# A nanobody against an SH3b domain from Thiodictyon

A binder to this site has to cover exposed hydrophobic side chains while accommodating the charged residues beside them. Burying the greasy surface is generally favorable, but burying a charge without a partner is costly. The target is an SH3b domain-containing protein from Thiodictyon, possibly just one domain of it, and the binder is a nanobody. All structures and binding effects here are model predictions, and experiments might show something different.

Target sequence: MKAIIMASLLVLTASAATYAGDDVCFGRVTGISDRYNPAKGSGFLALRAGPTPSATQLGELFQGDRVVVLKRRGGWLNIIADNQQQGWVSSKYISSSCK

Starting nanobody: DVQLVESGGGLVQAGGSLRLSCAASGFSVSKYLMYWGRQAPGKGREWVSGITARNGNTAYASSVKGRFTISRDNAKNTLYLQMNNLKPEDTALYYCVKLDVDSDEDSDEVIVYYYWGQGTQVTVSS

A model of the two together, with the target as the first chain:
């Protein structure tokens, strides 16, 4: 049988998959109050270690901050900020050209 | 091996123009998000302009928008930054960056590798 198998050729092409295509894009923090009050949790977008509200907060982003969007997981985005901090943010507060 | 070699910097008077080049090897410039950064004396690194993989969407820092243009030539595997109407505050070491993102669909882990060149100096005299 020379069904010849396309399977062996498909294995060779799997290594060319790019995860940097349309999934990696530019974004900007939007919808954040400019009245900073960390005691009340306002005036910043929390940068978190995981894609949940209970994940450890790693840092803060502010209105107008630019980000590189790396991956989406539900309502969360993995991003890099201008200072090279990486983490998860709520997608509600990111305006981006992704999708 | 990934290599990035910047060139085209120099001394230029305010209002002048320069075109920076970033010659890449070891990967295709069209397959990764790439960007130009700069570092002025006594300041931190500043993101300047970037271009996305494949579809080539561009973004600019507000300080350079309208004056600088990022582009790429896939046949030469080269990234460019056209800088017009240069100002003394544009004086910096300019470097290009390749972002390589390693992620699994079933994992929350996202690993980013940065590849930088040595940079090219731009000095704008008043």
């Amino acid at each position: 049988m020379k069904a010849i198998i396309m399977a062996s050729l498909l294995v060779l092409t799997a290594s060319a998959a790019t995860y940097a295509g349309d999934d990696v894009c530019f974004g900007r923090v939007t919808g954040i109050s400019d009245r900073y009050n960390p005691a009340k949790g306002s005036g910043f977008l929390a940068l978190r270690a995981g894609p949940t509200p209970s994940a450890t907060q790693l840092g803060e982003l502010f209105q107008g901050d630019r980000v590189v969007v790396l991956k989406r997981r539900g309502g969360w985005l993995n991003i890099i900020a201008d200072n090279q901090q990486q983490g998860w943010v709520s997608s509600k507060y990111i305006s981006s050209s992704c999708k | 091996d990934v290599q990035l070699v910047e060139s085209g910097g120099g001394l230029v008077q305010a209002g002048g123009s320069l075109r920076l080049s970033c010659a890449a090897s070891g990967f295709s410039v069209s397959k990764y998000l790439m960007y130009w950064g700069r570092q002025a004396p006594g300041k931190g690194r500043e993101w300047v302009s970037g271009i996305t993989a494949r579809n080539g969407n561009t973004a600019y820092a507000s300080s350079v928008k309208g004056r600088f243009t990022i582009s790429r030539d896939n046949a030469k595997n080269t990234l460019y930054l056209q800088m017009n109407n240069l100002k003394p505050e544009d004086t910096a070491l300019y470097y290009c960056v390749k972002l390589d993102v390693d992620s699994d669909e079933d994992s929350d882990e996202v690993i980013v590798y940065y590849y930088w060149g040595q940079g090219t100096q731009v000095t704008v005299s008043s």

Residues are numbered sequentially along each chain, without an antibody numbering scheme. At the start, the binder's Leu33, Trp47, Thr52 and Ala59 surround target Phe26. Its long CDR3 loop lays Val101, Val110 and Val112 against target Leu70, while binder Asp108 forms a salt bridge with target Arg73. Every mutation is in the binder, and each design is compared with the best so far, called the working design.

## Around target Tyr19 and Phe26

Asp100Ile leaves predicted binding unchanged. The CDR3 aspartate only grazes target Tyr19, whereas isoleucine rests against it. A hydrophobic side chain suits an aromatic neighbor, but this added contact brings no evident benefit, and Asp100 stays.

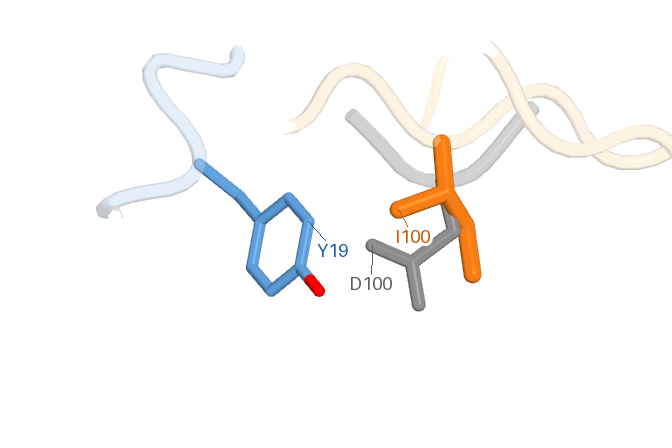
Asp100Ile beside target Tyr19, with the old binder laid onto the new pose; in the close-ups, old side chains are gray, new ones orange and target residues blue. Here and below, any dashes link polar atoms that lie close in one sampled model; a bond that most other predictions lack is treated as absent in the text.

Ala59Met/Asp102Tyr ranks higher and becomes the working design. In CDR2, Ala59 touches target Phe26, while the longer methionine also reaches Arg66. In CDR3, Asp102 hardly meets target Tyr19, while tyrosine lies against both Thr18 and Tyr19. The backbones of binder Val101 and Ser103 now hydrogen-bond to those of target Ala20 and Thr18, respectively, although Ser103 loses its bond to target Lys71. Broader coverage and backbone pairing plausibly explain the gain, but neither mutation can be credited separately.

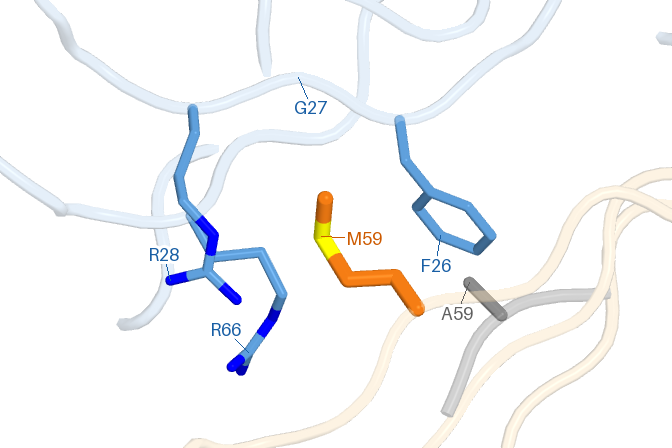
Ala59Met with target Phe26, Gly27, Arg28 and Arg66.

Arg54Tyr/Tyr102Phe makes no difference to the ranking and is set aside. Tyrosine at CDR2 position 54 touches target Asp22, as arginine does. Phe102 keeps the contacts with target Thr18 and Tyr19, suggesting that the ring matters more than its hydroxyl. Backbone hydrogen bonds from binder Lys31 to target Tyr19 and from binder Val112 to target Met6 disappear without apparent cost.

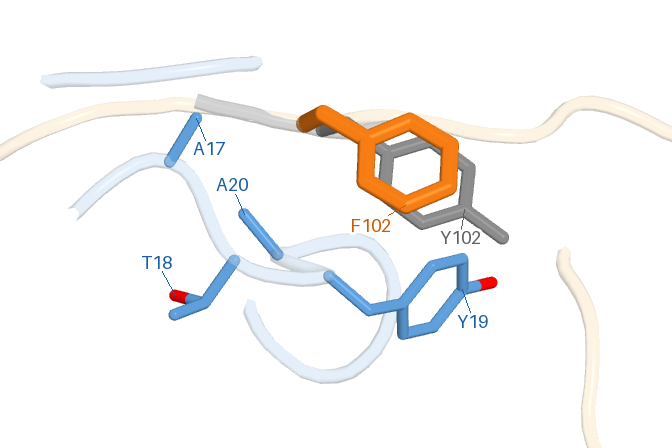
Tyr102Phe with target Ala17, Thr18, Tyr19 and Ala20.

With Tyr32Phe/Leu33Met, both in CDR1, predicted binding is unchanged. Phe32 meets target Tyr19 just as tyrosine does. Met33 retains leucine's contacts with target Val24 and Phe26 and extends to Val68. The patch seems to accept a longer hydrophobic side chain without rewarding it, and neither mutation is kept.

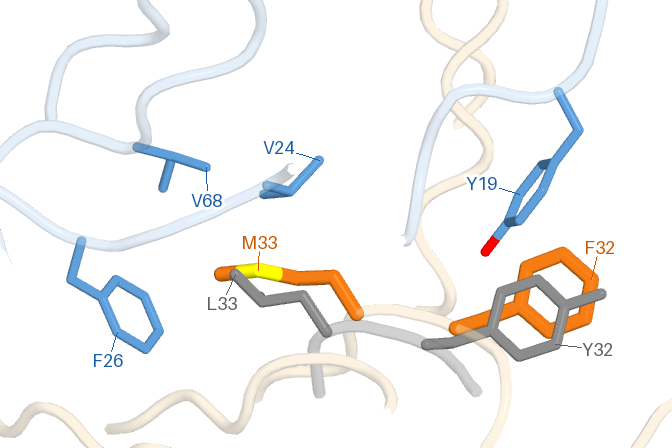
Tyr32Phe/Leu33Met with target Tyr19, Val24, Phe26 and Val68.

## The rim and the target's chain ends

Arg54Asn/Tyr113Phe ranks level with the working design and is not adopted. Asn54 replaces arginine's contact with target Asp22 by a hydrogen bond. In CDR3, position 113 shifts from target Ile5 to Ala7 and Leu9, and binder Val112 and Tyr114 let go of target Met6. Such easy rearrangement suggests that the target's extreme N-terminus contributes little.

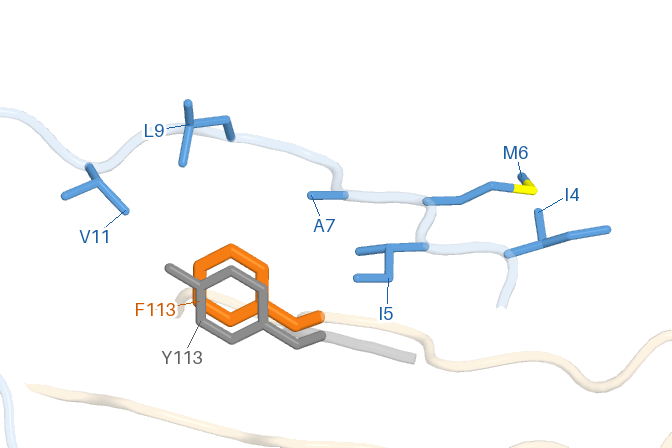
Tyr113Phe near target Ile4, Ile5, Met6, Ala7, Leu9 and Val11.

Asp104Asn is neither favored nor disfavored by the calculation. Both residues hydrogen-bond to target Lys71 through backbone. The neutral amide also touches target Ser15 and bonds to its backbone, and binder Asp106 gains a bond to the same serine. Exposed hydrogen bonds compete with water, which may explain why these add so little. Asp104 is retained.

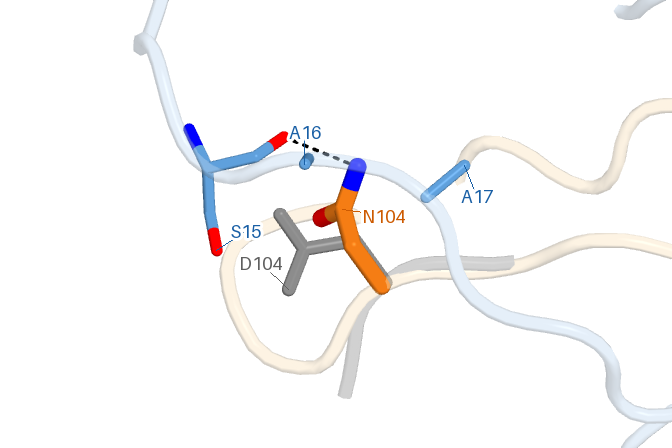
Asp104Asn with target Ser15, Ala16 and Ala17.

Asn55Arg gives no predicted gain or loss. The CDR2 asparagine has no consistent partner, whereas arginine reaches Lys99, the target's last residue. Both side chains are positive, so any benefit from touching may be offset by repulsion. The mutation is dropped.

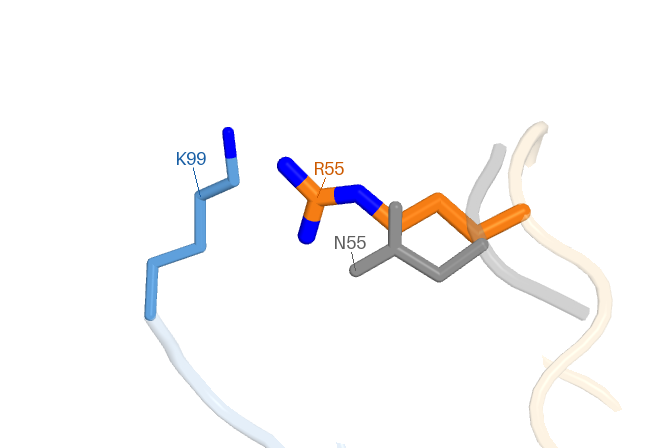
Asn55Arg beside target Lys99.

## CDR3 along target Leu70 to Ile80

Met59Leu/Val112Glu causes a large predicted loss and is rejected. The variant cannot be placed reliably on the target, so only the old contacts are informative. Met59 lies against target Phe26 and Arg66, and Val112 covers target Leu70 and Ile80. Forcing a carboxylate onto those two hydrophobic residues is the likelier problem, though the leucine may contribute.

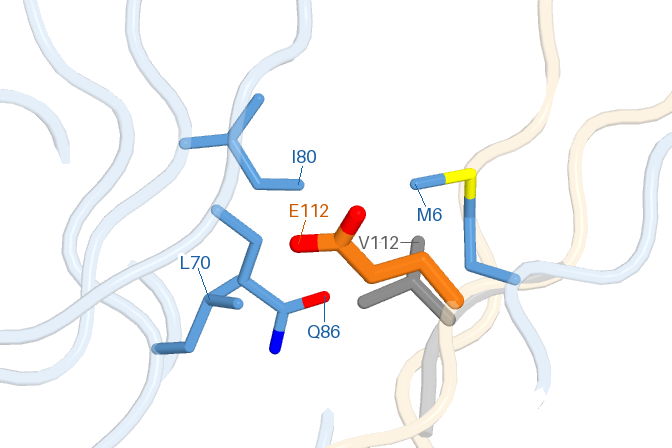
Val112Glu with target Met6, Leu70, Ile80 and Gln86, with the variant laid onto the earlier design's pose.

After Asp106Ser, the ranking stays where it was, and so does the working design. Aspartate only brushes target Arg73, and serine only brushes target Ser15. This position appears too loosely engaged for its charge to matter much.

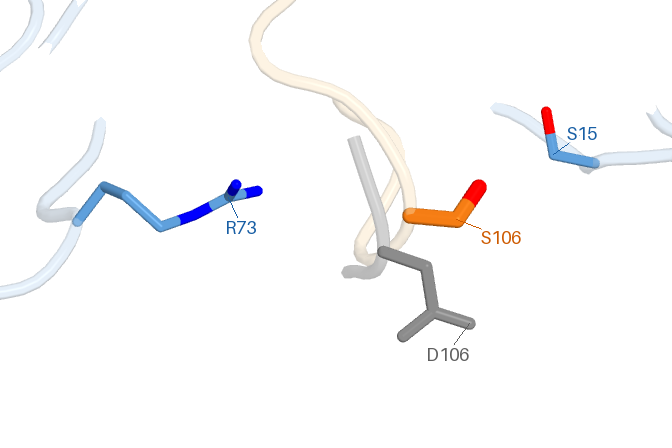
Asp106Ser with target Ser15 and Arg73.

Ser103Trp/Val110Glu is strongly disfavored by the calculation and is discarded. Here too the modelled binding arrangement is too uncertain to read. In the working design, Ser103 pairs its backbone with target Thr18, while Val110 nestles against target Leu70, Lys71 and Asn78 and has a backbone hydrogen bond with Gln86. Glutamate may be costly to bury even near a lysine, and bulky tryptophan may disturb the backbone pairing. Either or both could be responsible.

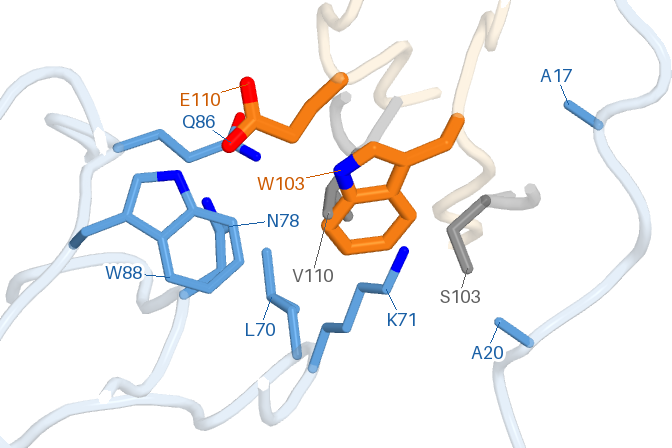
Ser103Trp/Val110Glu with target Ala17, Ala20, Leu70, Lys71, Asn78, Gln86 and Trp88, with the variant laid onto the earlier design's pose.

Val112Met/Tyr115Ile ranks lower and is not kept. Methionine preserves valine's contacts with target Leu70 and Ile80 and adds Gln86, but the backbone bond to target Met6 is absent. Ile115 gives up tyrosine's contacts with target Met1 and Ala3, and binder Tyr114 leaves Met6. Since the Met6 contacts vanish harmlessly in other designs, a poorer fit at 112 or the missing ring at 115 is the more plausible cause.

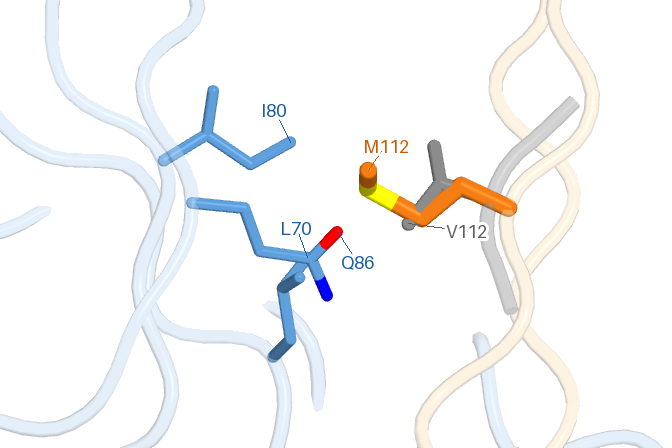
Val112Met with target Leu70, Ile80 and Gln86.

## CDR1 and its neighboring loops

Predicted binding is improved by Tyr32Asn/Asp104Asn, which becomes the working design. Tyr32 leans against target Tyr19, whereas the smaller asparagine hydrogen-bonds to it. Asn104 touches target Ser15 and keeps the backbone bond to Lys71, while binder Val112 and Tyr114 again release target Met6. Because Asp104Asn alone changes nothing in the ranking, the gain probably comes from Asn32, by itself or together with Asn104.

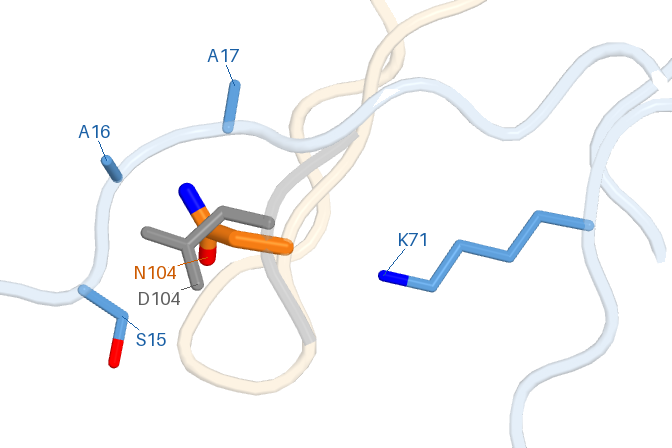
Asp104Asn with target Ser15, Ala16, Ala17 and Lys71.

Leu33Thr/Arg54Glu reduces predicted binding and is left behind. Threonine still touches target Val24 and Phe26 and adds a hydrogen bond to the Val24 backbone. Arg54, which in this working design touches target Asp22 and forms a salt bridge with Asp23, gives way to a glutamate with no steady partner. Binder Asn104 and Ser107 also lose their backbone bonds to target Lys71, while Asp108 and Val110 gain contact with target Trp88. Earlier designs tolerate neutral residues at 54, so repulsion from the aspartates is a reasonable suspect, although a polar residue at 33 may also hurt.

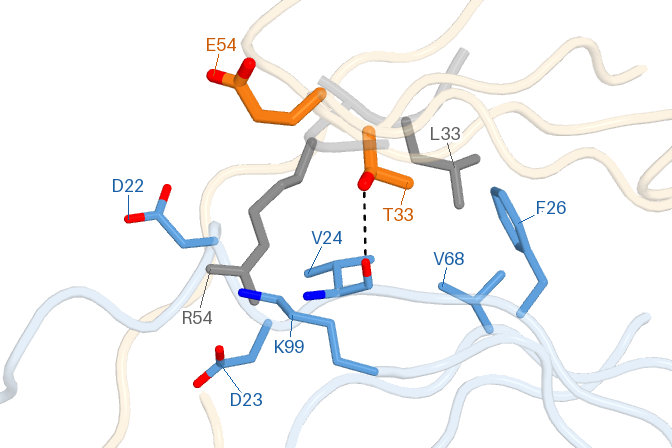
Leu33Thr/Arg54Glu with target Asp22, Asp23, Val24, Phe26, Val68 and Lys99.

Leu33Val ranks about the same, so leucine stays. The shorter valine keeps target Val24 but no longer reaches Phe26. Binder Met59 gains contact with target Gly27, and binder Tyr35 loses its hydrogen bond to target Gln84. Position 33 appears to accept hydrophobic side chains of several sizes.

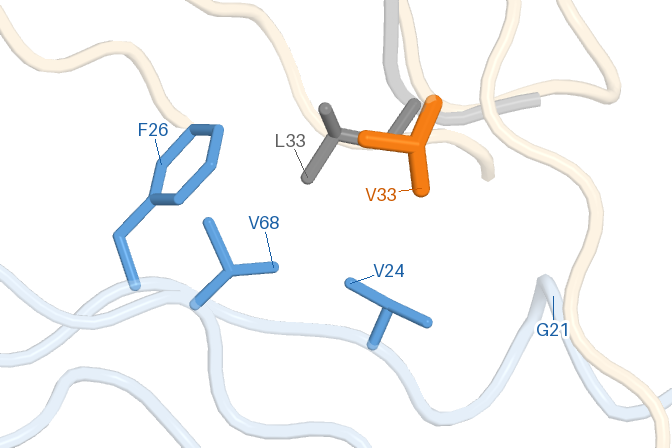
Leu33Val with target Gly21, Val24, Phe26 and Val68.

For Tyr102Phe/Asn104Ser, predicted binding is unchanged and the working design stands. Phenylalanine again covers target Thr18 and Tyr19, and serine preserves asparagine's Ser15 contact and backbone bond to Lys71. Binder Asn57 gains a hydrogen bond to target Ser97. Neither the hydroxyl at 102 nor the amide at 104 seems essential.

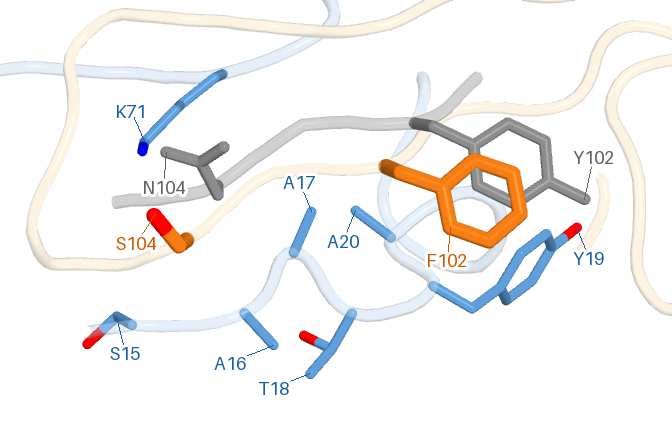
Tyr102Phe/Asn104Ser with target Ser15 through Ala20 and Lys71.

Tyr35Met is favored by the calculation and is carried forward. Tyrosine hydrogen-bonds to target Gln84, whereas methionine settles against Phe26. Binder Trp47, in the framework, leaves target Phe26 and Arg66, touches Asp82 and hydrogen-bonds to the backbones of Ala81 and Asp82. Binder Lys31 loses its backbone bond to target Tyr19. This single mutation accounts for the gain, probably because a flexible nonpolar chain suits Phe26 and lets the tryptophan resettle.

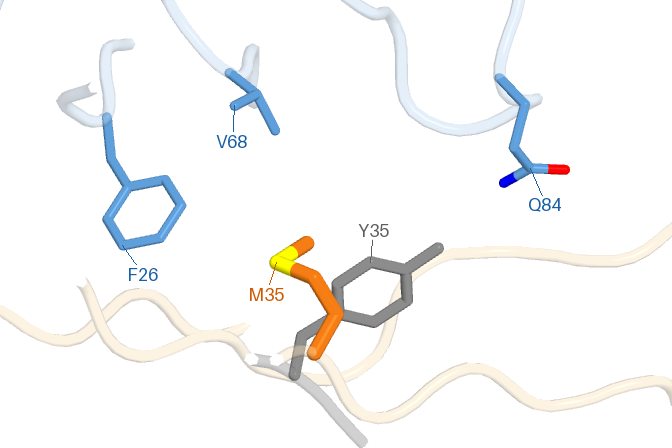
Tyr35Met with target Phe26, Val68 and Gln84.

## The interface as a whole

The best design overall carries Tyr32Asn/Tyr35Met/Ala59Met/Asp102Tyr/Asp104Asn. It ranks far higher than the starting nanobody, and its interface is predicted with confidence.

Final nanobody: DVQLVESGGGLVQAGGSLRLSCAASGFSVSKNLMMWGRQAPGKGREWVSGITARNGNTMYASSVKGRFTISRDNAKNTLYLQMNNLKPEDTALYYCVKLDVYSNEDSDEVIVYYYWGQGTQVTVSS

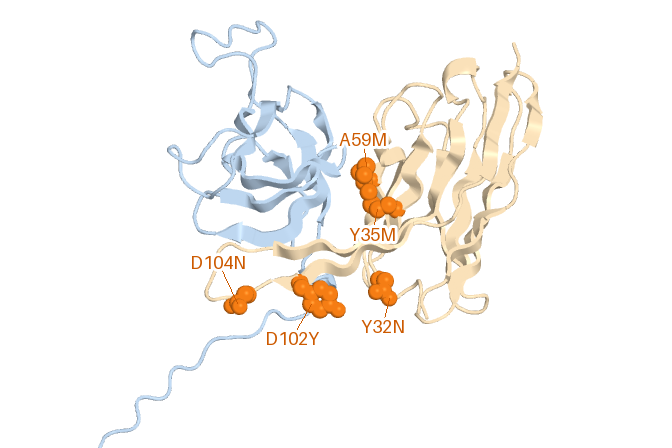
The final complex, with the target pale blue, the binder pale orange and side chains that differ from the start shown as orange spheres.

The predictions favor nonpolar cover over two patches. Around target Phe26, they favor methionine at binder position 35, alongside Met59 and a hydrophobic residue at 33. Over target Leu70 and Ile80, they favor keeping the compact valines at 101, 110 and 112. Along target Thr18 to Ala20, the preferred designs combine an aromatic ring at 102, backbone pairing through 101 and 103, and a hydrogen-bonding asparagine at 32. Binder Asp108 retains its salt bridge with target Arg73, though no mutation tests it.

The main things to avoid appear to be glutamate at 110 or 112 and negative charge at 54, facing target Asp22 and Asp23. Tryptophan at 103, threonine at 33, methionine at 112, leucine at 59 and isoleucine at 115 also deserve caution, since all these warnings come from paired mutations. Extra contacts at the rim, as at binder positions 55, 100 and 104, bring little predicted benefit on their own.